# A nanobody against a Fis family transcriptional regulator

## The covered surface

The binder, a 114-residue nanobody, covers a mostly helical surface of a Fis family transcriptional regulator from Burkholderiaceae. This surface combines a hydrophobic patch with exposed glutamates and neighboring loops. All structures and binding outcomes here are computational estimates, and none has been measured.

Target sequence: MLLPLPASSAREVSLANHLTFAACKRDGSAHLVNELIRLVYVTFYVQEAGYGETDLIVYSRAEAALERCLGRAESGGVWQIEPQDAGLFEEILRQADRQLERAPCHRLFEARERVERFARSSRQSPLPSLTPED

Starting binder sequence: QVQLVESGGGLVQVGGSLRLSCVVSGSVSFILYIGWYRQAPGKRREMVADIFFSGFKKYAGSVKGRFTISRDNAKKTSYLQMNNVKPEDTGVYYCRLLSSGDYWGQGTQVTVSS

Predicted starting complex, target first:
């Protein structure tokens, strides 16, 4: 618990994360978008705990991109991340991979638990509120 | 196994108010979206109001300033507060939930009379 995940476990989680994003670029689903927003929030929480240095605006813009994706899908469109937003998720995936390699297991588990508690609450997004010009 | 049950519909006079509830039962994962839709006789089902996982809300132009969507995730309930109702608000109101799946309720009738 005080050590990072074993390398094989970290690789499995990394692969699952990258496959989820790849699917959302082409032919996503409610389930895959749900997994992708969880990844964004877990990665943010692990960084808040001291493991990461991705610009906070990247997380906020990724959240907004998923909201736009959801908006299109609910009106009969496809569950697809727009090409102009792909770089945001690629950066978050790189950060998540560094966290899998470097963060102690208990920090990863705590972050996942924080996301589940947030999901059951009536609270607004855990991410900072940033203006579009920033 | 996931079920959505709308309630609070009924007869309301023009200019009046009504509060609809949507209760989610069953085991759901992270809720991405809750929406309220309505369908008048002979018309297509249309979005009225929705709320996204971040708390961002959207409203149809015809209800802006009159309707308010909210949620209480602890109670697994969404509310649609309908104020200053008009005859064109008449219809069956449906709740929609997006989580790991796409779920709809059976609807509750709202009738606006003068």
């Amino acid at each position: 618990m005080l050590l990072p995940l074993p390398a094989s476990s970290a690789r499995e989680v990394s692969l699952a994360n990258h496959l989820t994003f790849a699917a959302c670029k082409r032919d996503g689903s409610a389930h895959l978008v749900n997994e992708l927003i969880r990844l964004v929030y877990v990665t943010f929480y692990v960084q808040e705990a001291g493991y990461g240095e991705t610009d906070l605006i990247v997380y906020s813009r990724a959240e907004a991109a998923l909201e736009r994706c959801l908006g299109r899908a609910e009106s009969g469109g496809v569950w697809q991340i727009e090409p102009q937003d792909a770089g945001l998720f690629e950066e978050i995936l790189r950060q998540a991979d560094r966290q899998l390699e470097r963060a102690p297991c208990h920090r990863l588990f705590e972050a996942r638990e924080r996301v589940e508690r947030f999901a059951r609450s009536s609270r607004q997004s855990p991410l900072p509120s940033l203006t579009p010009e920033d | 196994q996931v079920q959505l049950v709308e309630s609070g519909g009924g007869l309301v006079q023009v200019g009046g108010s009504l509060r609809l509830s949507c209760v989610v039962s069953g085991s759901v994962s992270f809720i991405l979206y809750i929406g309220w839709y309505r369908q008048a006789p002979g018309k297509r089902r249309e979005m009225v109001a929705d709320i996204f996982f971040s708390g961002f809300k959207k409203y149809a132009g015809s209800v802006k300033g009159r309707f308010t969507i909210s949620r209480d995730n602890a109670k697994k309930t969404s509310y649609l507060q309908m104020n200053n109702v008009k005859p064109e608000d008449t219809g069956v109101y449906y709740c929609r939930l997006l989580s790991s799946g796409d779920y709809w309720g059976q609807g509750t009738q709202v009738t606006v009379s003068s």

Residues are numbered sequentially along each chain, not by an antibody convention. Each candidate is made from, and compared with, the template, meaning the best design so far. All changes are in the binder, and target residues are identified as such.

## The hydrophobic patch and its rim

The first candidate is F53Y/G101L. F53, in CDR2, lies against target I37, Y41, E63, L66, E67 and L70, while G101, in CDR3, grazes target A30. Predicted binding deteriorates, and the variant cannot be placed reliably on the target. A hydroxyl may be costly to bury among these side chains, but the bulk added at 101 could also be responsible.

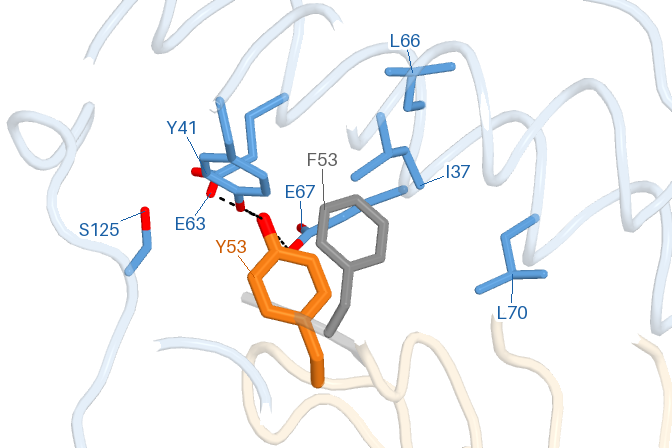
Binder F53Y near target I37, Y41, L66 and L70, with the old side chain gray, the new one orange and target residues blue. These views use one predicted model apiece and draw its polar contacts as dashes; the description keeps to bonds found in a majority of the models.

L98K replaces a CDR3 leucine that rests on target L70. This variant is predicted to perform worse than the template, and its binding geometry is uncertain. Because the change is made alone, it suggests that a charged side chain is poorly suited to this nonpolar contact.

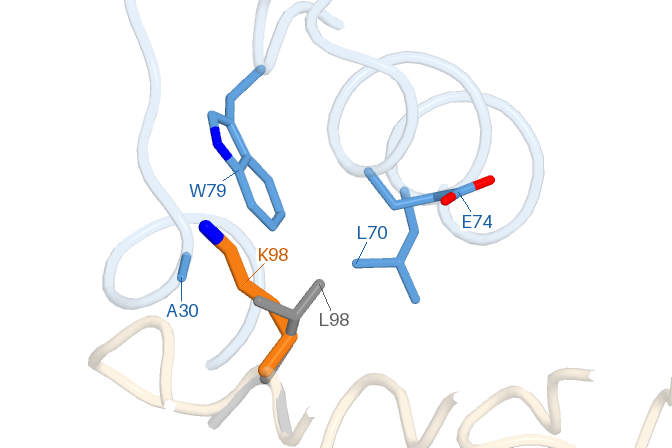
L98K, laid onto the template's pose, near target A30, L70, E74 and W79.

S29G removes a CDR1 side chain that only brushes target N34 and R38. The change seems inconsequential for predicted binding and is not kept. G29 stays marginally in touch with target R38, and nearby contacts shift a little. The serine probably contributes little.

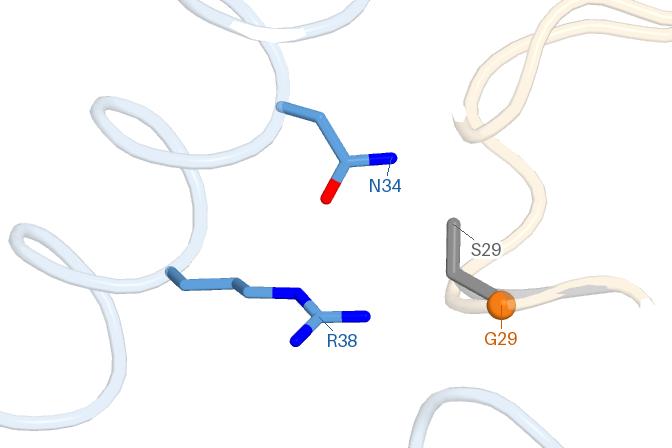
S29G beside target N34 and R38.

F30L/F52Y alters both CDR1 and CDR2. F30 contacts target N34, I37, Y41, F118 and A119, with a backbone hydrogen bond to N34, and F52 covers target E67, L70 and G71. Carrying both changes, the modelled complex appears more stable, and this candidate becomes the template. L30 keeps the hydrogen bond and most of the packing, Y52 covers the same residues as before, and binder S100 gains a backbone hydrogen bond with target H31. The loops may settle more comfortably, though neither change can be credited alone.

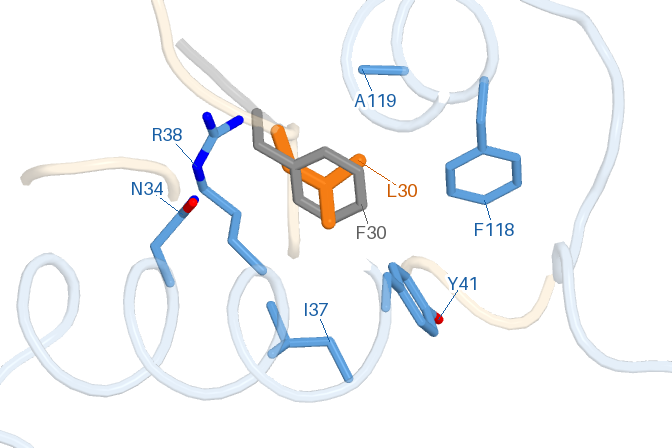
F30L among target N34, I37, Y41, F118 and A119.

## The glutamates and the flanking CDR3

K58G/S99R replaces K58, a CDR2 residue salt-bridged to target E74, and S99, which sits loosely by target A30, H31 and N34. The computed verdict is a severely impaired binder, with no dependable arrangement of the complex. Losing the charge pair may matter, as may crowding by the long arginine.

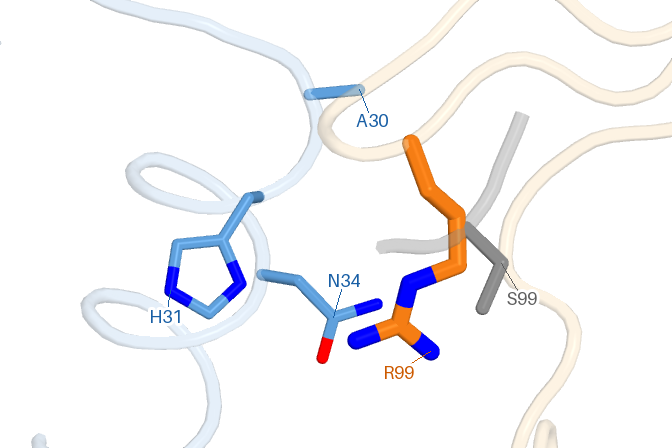
S99R, laid onto the template's pose, near target A30, H31 and N34.

In L32V/R96Y, the original CDR1 leucine contacts target N34 and L70, and the CDR3 arginine forms another salt bridge with target E74. With these changes included, the binder is expected to underperform the template by a wide margin. Its position on the target is unresolved. Valine has less reach than leucine, and tyrosine cannot balance the glutamate's charge, so either could contribute.

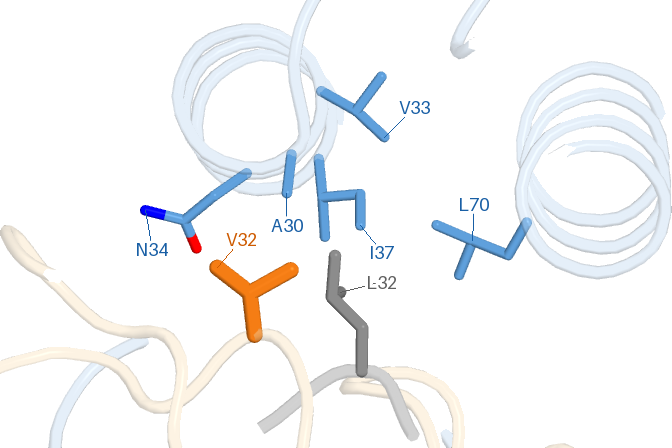
L32V near target A30, N34, I37 and L70.

S54K/R96N replaces the same arginine together with S54, a CDR2 residue hydrogen-bonded to target E67. Predicted binding deteriorates sharply, and no trustworthy complex emerges. A lysine near target glutamates might seem complementary, but it evidently does not make up for removing R96 and may itself be too long.

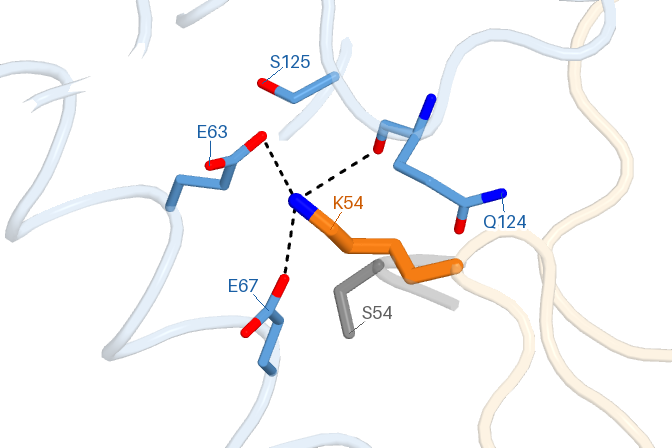
S54K near target E63, E67, Q124 and S125.

R96S/S100A again replaces the arginine that pairs with target E74, along with S100, whose backbone bonds to target H31. The variant performs far worse than the template in the predictions and has no well-defined placement. Alanine can in principle keep a backbone bond, so suspicion falls on the loss of R96, which is shared with the two preceding candidates but never tested alone.

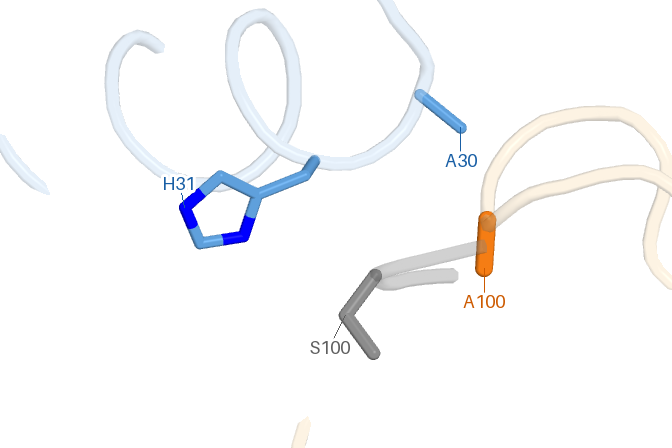
S100A, laid onto the template's pose, beside target A30 and H31.

## CDR2 and its neighbors

F53V/S54H changes adjacent residues: F53, now touching target I37, E63, E67 and L70, and S54, bonded to target E67. The pair seems strongly unfavorable to predicted binding, and the model cannot settle on a pose. Valine probably fills the hydrophobic patch less well than the ring, while histidine may crowd its edge.

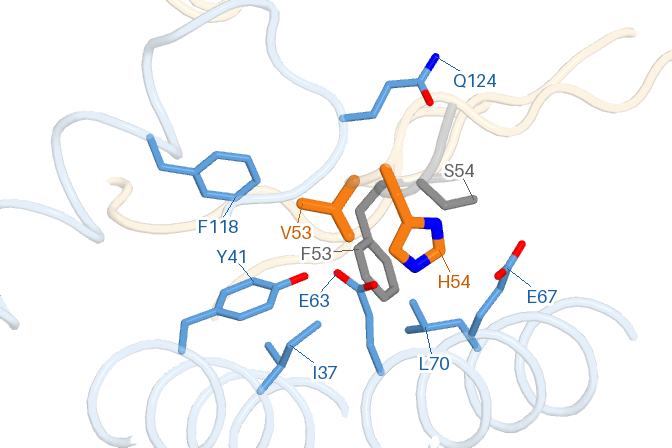
F53V/S54H near target I37, Y41, E63, E67 and L70.

S54T adds a methyl group to the serine that bonds to target E67. The modelled complex appears more stable than the template, and the change is carried forward. T54 keeps the hydrogen bond and adds packing against target E63 and E67, while binder F56 also comes to rest on target E67. Threonine likely fills a little spare room without giving up the hydroxyl.

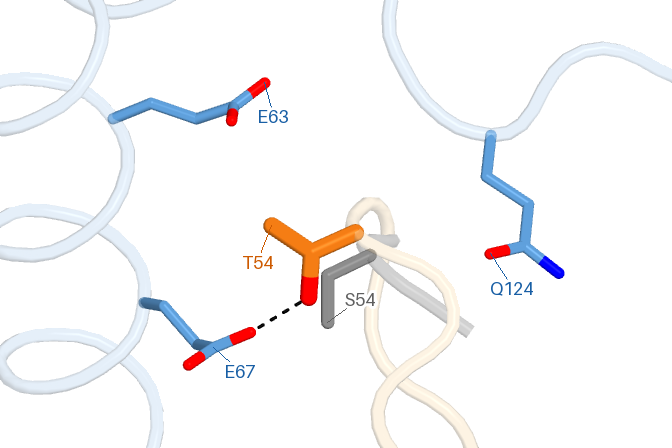
S54T beside target E63, E67 and Q124.

Y33W/F56S replaces Y33, which contacts target L70 and E74 and hydrogen-bonds to the latter, and F56, which leans on target E67. The candidate is rated an improved binder by prediction and becomes the template. W33 loses the hydrogen bond but extends the packing to target W79, and S56 forms a hydrogen bond with target E67. A larger ring plausibly suits the nonpolar site and a hydroxyl the carboxylate, although their contributions are not separated.

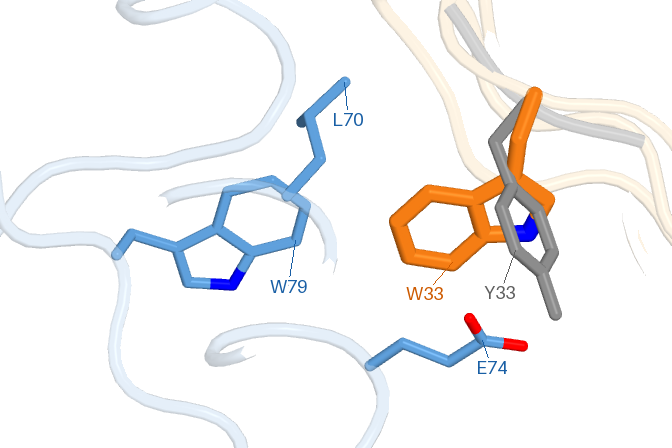
Y33W near target L70, E74 and W79.

T54H/G55L replaces T54, which lies against target E63 and E67 and bonds to E67, and G55, at the fringe of target Q124. With this pair, the binder is expected to fall far short of the template. H54 keeps those contacts and reaches target S125, and L55 remains peripheral, but binder W33 loses target L70 and W79. Extra bulk in CDR2 may shift the binder at the expense of CDR1 packing.

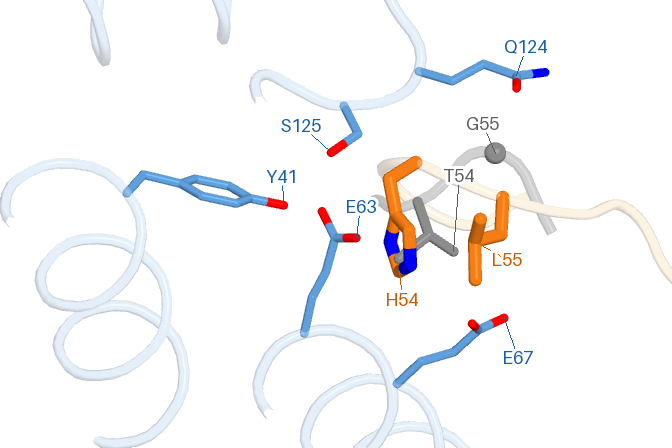
T54H/G55L near target E63, E67, Q124 and S125.

T54V/S99Y removes the hydroxyl that bonds to target E67 and enlarges S99, which skims target A30 and N34. Predicted binding deteriorates markedly. V54 retains the packing without the hydrogen bond, and Y99 makes only glancing contacts. Binder L30 loses target I37, and W33 again loses target L70 and W79. Both the missing bond and displacement by the tyrosine are plausible causes.

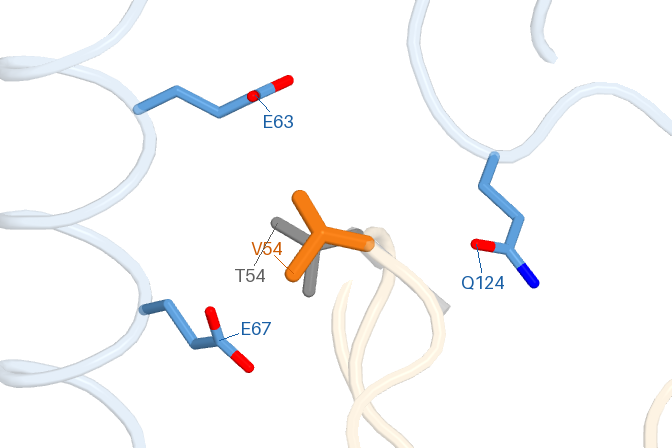
T54V beside target E63, E67 and Q124.

Y52F/G55A alters Y52, which now contacts target E67 and G71 and hydrogen-bonds to target E74, and G55, lightly touching target Q124. This variant is predicted to perform worse than the template. F52 gains target L70 but cannot form the hydrogen bond, and A55 presses against target Q124. Binder L30, L32 and W33 lose target F118, A30 and W79, respectively, so the new contacts probably cost more than they return.

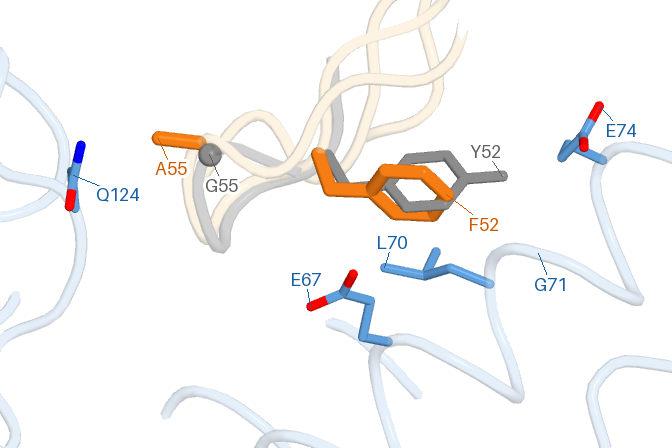
Y52F/G55A near target E67, L70, G71, E74 and Q124.

## Across the three loops

L30F/T54I restores the original phenylalanine where L30 contacts target I37, F118 and A119 and bonds through its backbone to target N34. It also replaces T54, the partner of target E63 and E67. The combination seems highly unfavorable to predicted binding. F30 additionally reaches target R38, Y41 and V115, and I54 bonds to target E67 only through its backbone. The contacts do not readily explain so large a drop, though the missing hydroxyl may contribute.

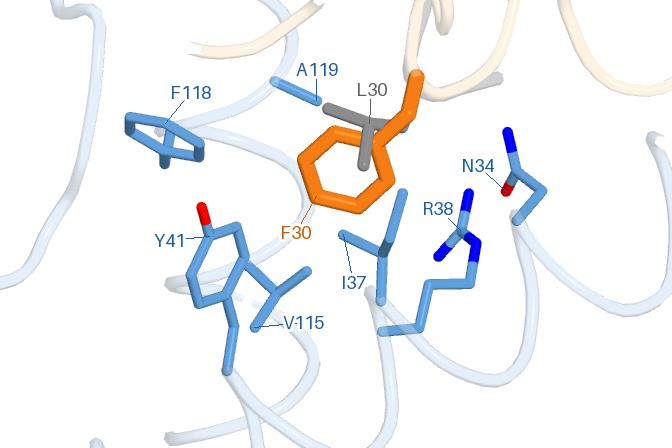
L30F among target N34, I37, R38, Y41, V115, F118 and A119.

L30Q/S56Y replaces the leucine lying on target I37, F118 and A119 and the serine bonded to target E67. The computed complex appears much less stable than the template, and its geometry is not credible enough to assign contacts. A polar amide probably suits the hydrophobic patch poorly. Tyrosine may add to the loss, although the earlier templates accommodate a ring at 56.

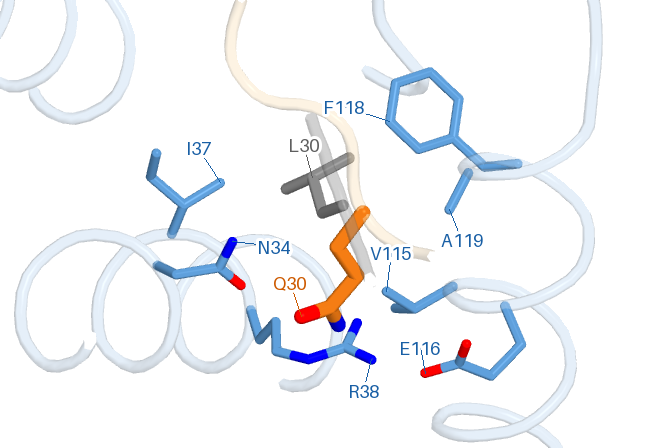
L30Q, laid onto the template's pose, near target I37, V115, F118 and A119.

G55D/S99N changes two marginal residues, G55 by target Q124 and S99 by target A30 and N34. The predicted result is a greatly impaired binder. D55 meets target Q124 and N99 stays loosely engaged, while binder L32 loses target A30, W33 loses target W79, and Y52 loses its bond to target E74. These positions may have little spare room, and aspartate also brings negative charge toward an acidic surface.

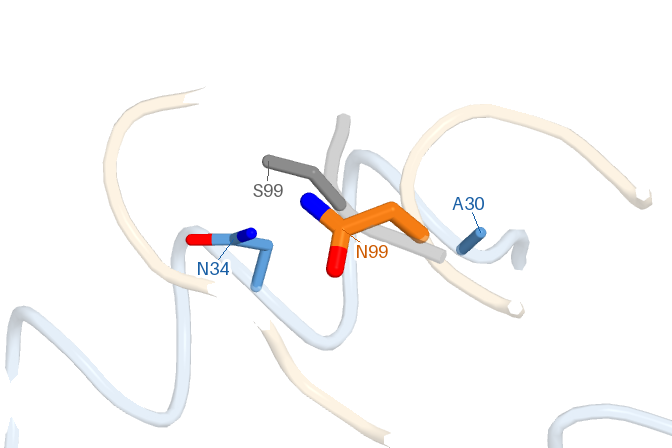
S99N beside target A30 and N34.

L98V/D102E shortens L98, now against target A30 and W79, and lengthens D102, which has no persistent target contact. With both included, the binder is expected to outbind the template, and the pair is kept. V98 retains target W79, and E102 still makes no lasting contact. Binder L32 gains target W79, D50 moves against target E74, and K58 regains its salt bridge to E74, while Y52 loses target E67 and its bond to E74. The smaller valine may let neighboring residues close in, but an indirect effect of E102 is not excluded.

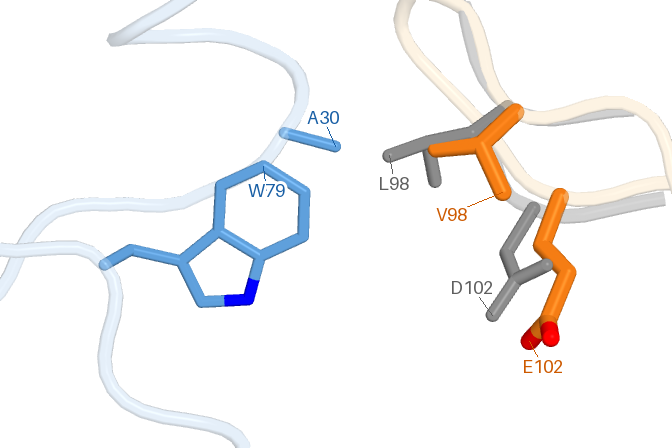
L98V/D102E, with target A30 and W79.

## What the target favors

The best design overall carries F30L/Y33W/F52Y/S54T/F56S/L98V/D102E. Its modelled interface is confident, and its predicted binding is far better than that of the starting binder.

Final binder sequence: QVQLVESGGGLVQVGGSLRLSCVVSGSVSLILWIGWYRQAPGKRREMVADIYFTGSKKYAGSVKGRFTISRDNAKKTSYLQMNNVKPEDTGVYYCRLVSSGEYWGQGTQVTVSS

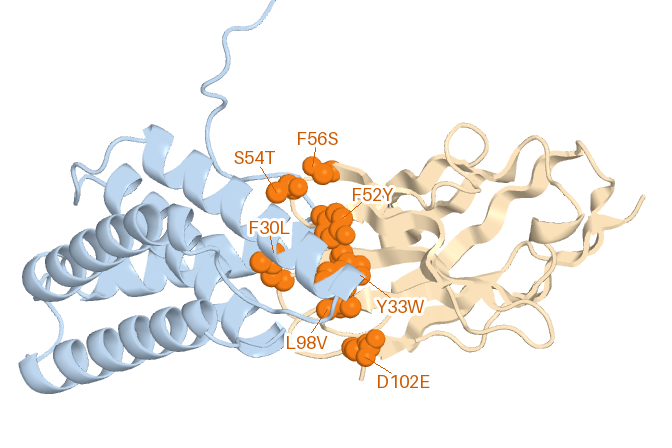
The whole final complex, with the target pale blue, the binder pale orange and side chains that differ from the start as orange spheres.

The predictions favor a nonpolar core: leucine at binder position 30 against target I37, F118 and A119, and phenylalanine at 53 against target I37, Y41, L66 and L70. Binder L32, W33 and a compact hydrophobic residue at 98 gather around target W79, while Y52 covers target L70 and G71.

At the acidic edge, the predictions favor small hydroxyl side chains at binder positions 54 and 56 for target E67, with threonine at 54 the only gain traced to a single change. Target E74 pairs with binder K58 and framework Y37. Binder R96 appears worth keeping, although it is not among the final modelled contacts.

The predictions disfavor lysine at binder position 98. On the weaker evidence of paired changes, they also disfavor a polar residue at 30, replacing F53, bulky or purely hydrophobic residues at 54, and enlarging G55 or S99. Added contacts alone do not ensure better predicted binding, particularly when they come at the cost of CDR1 packing.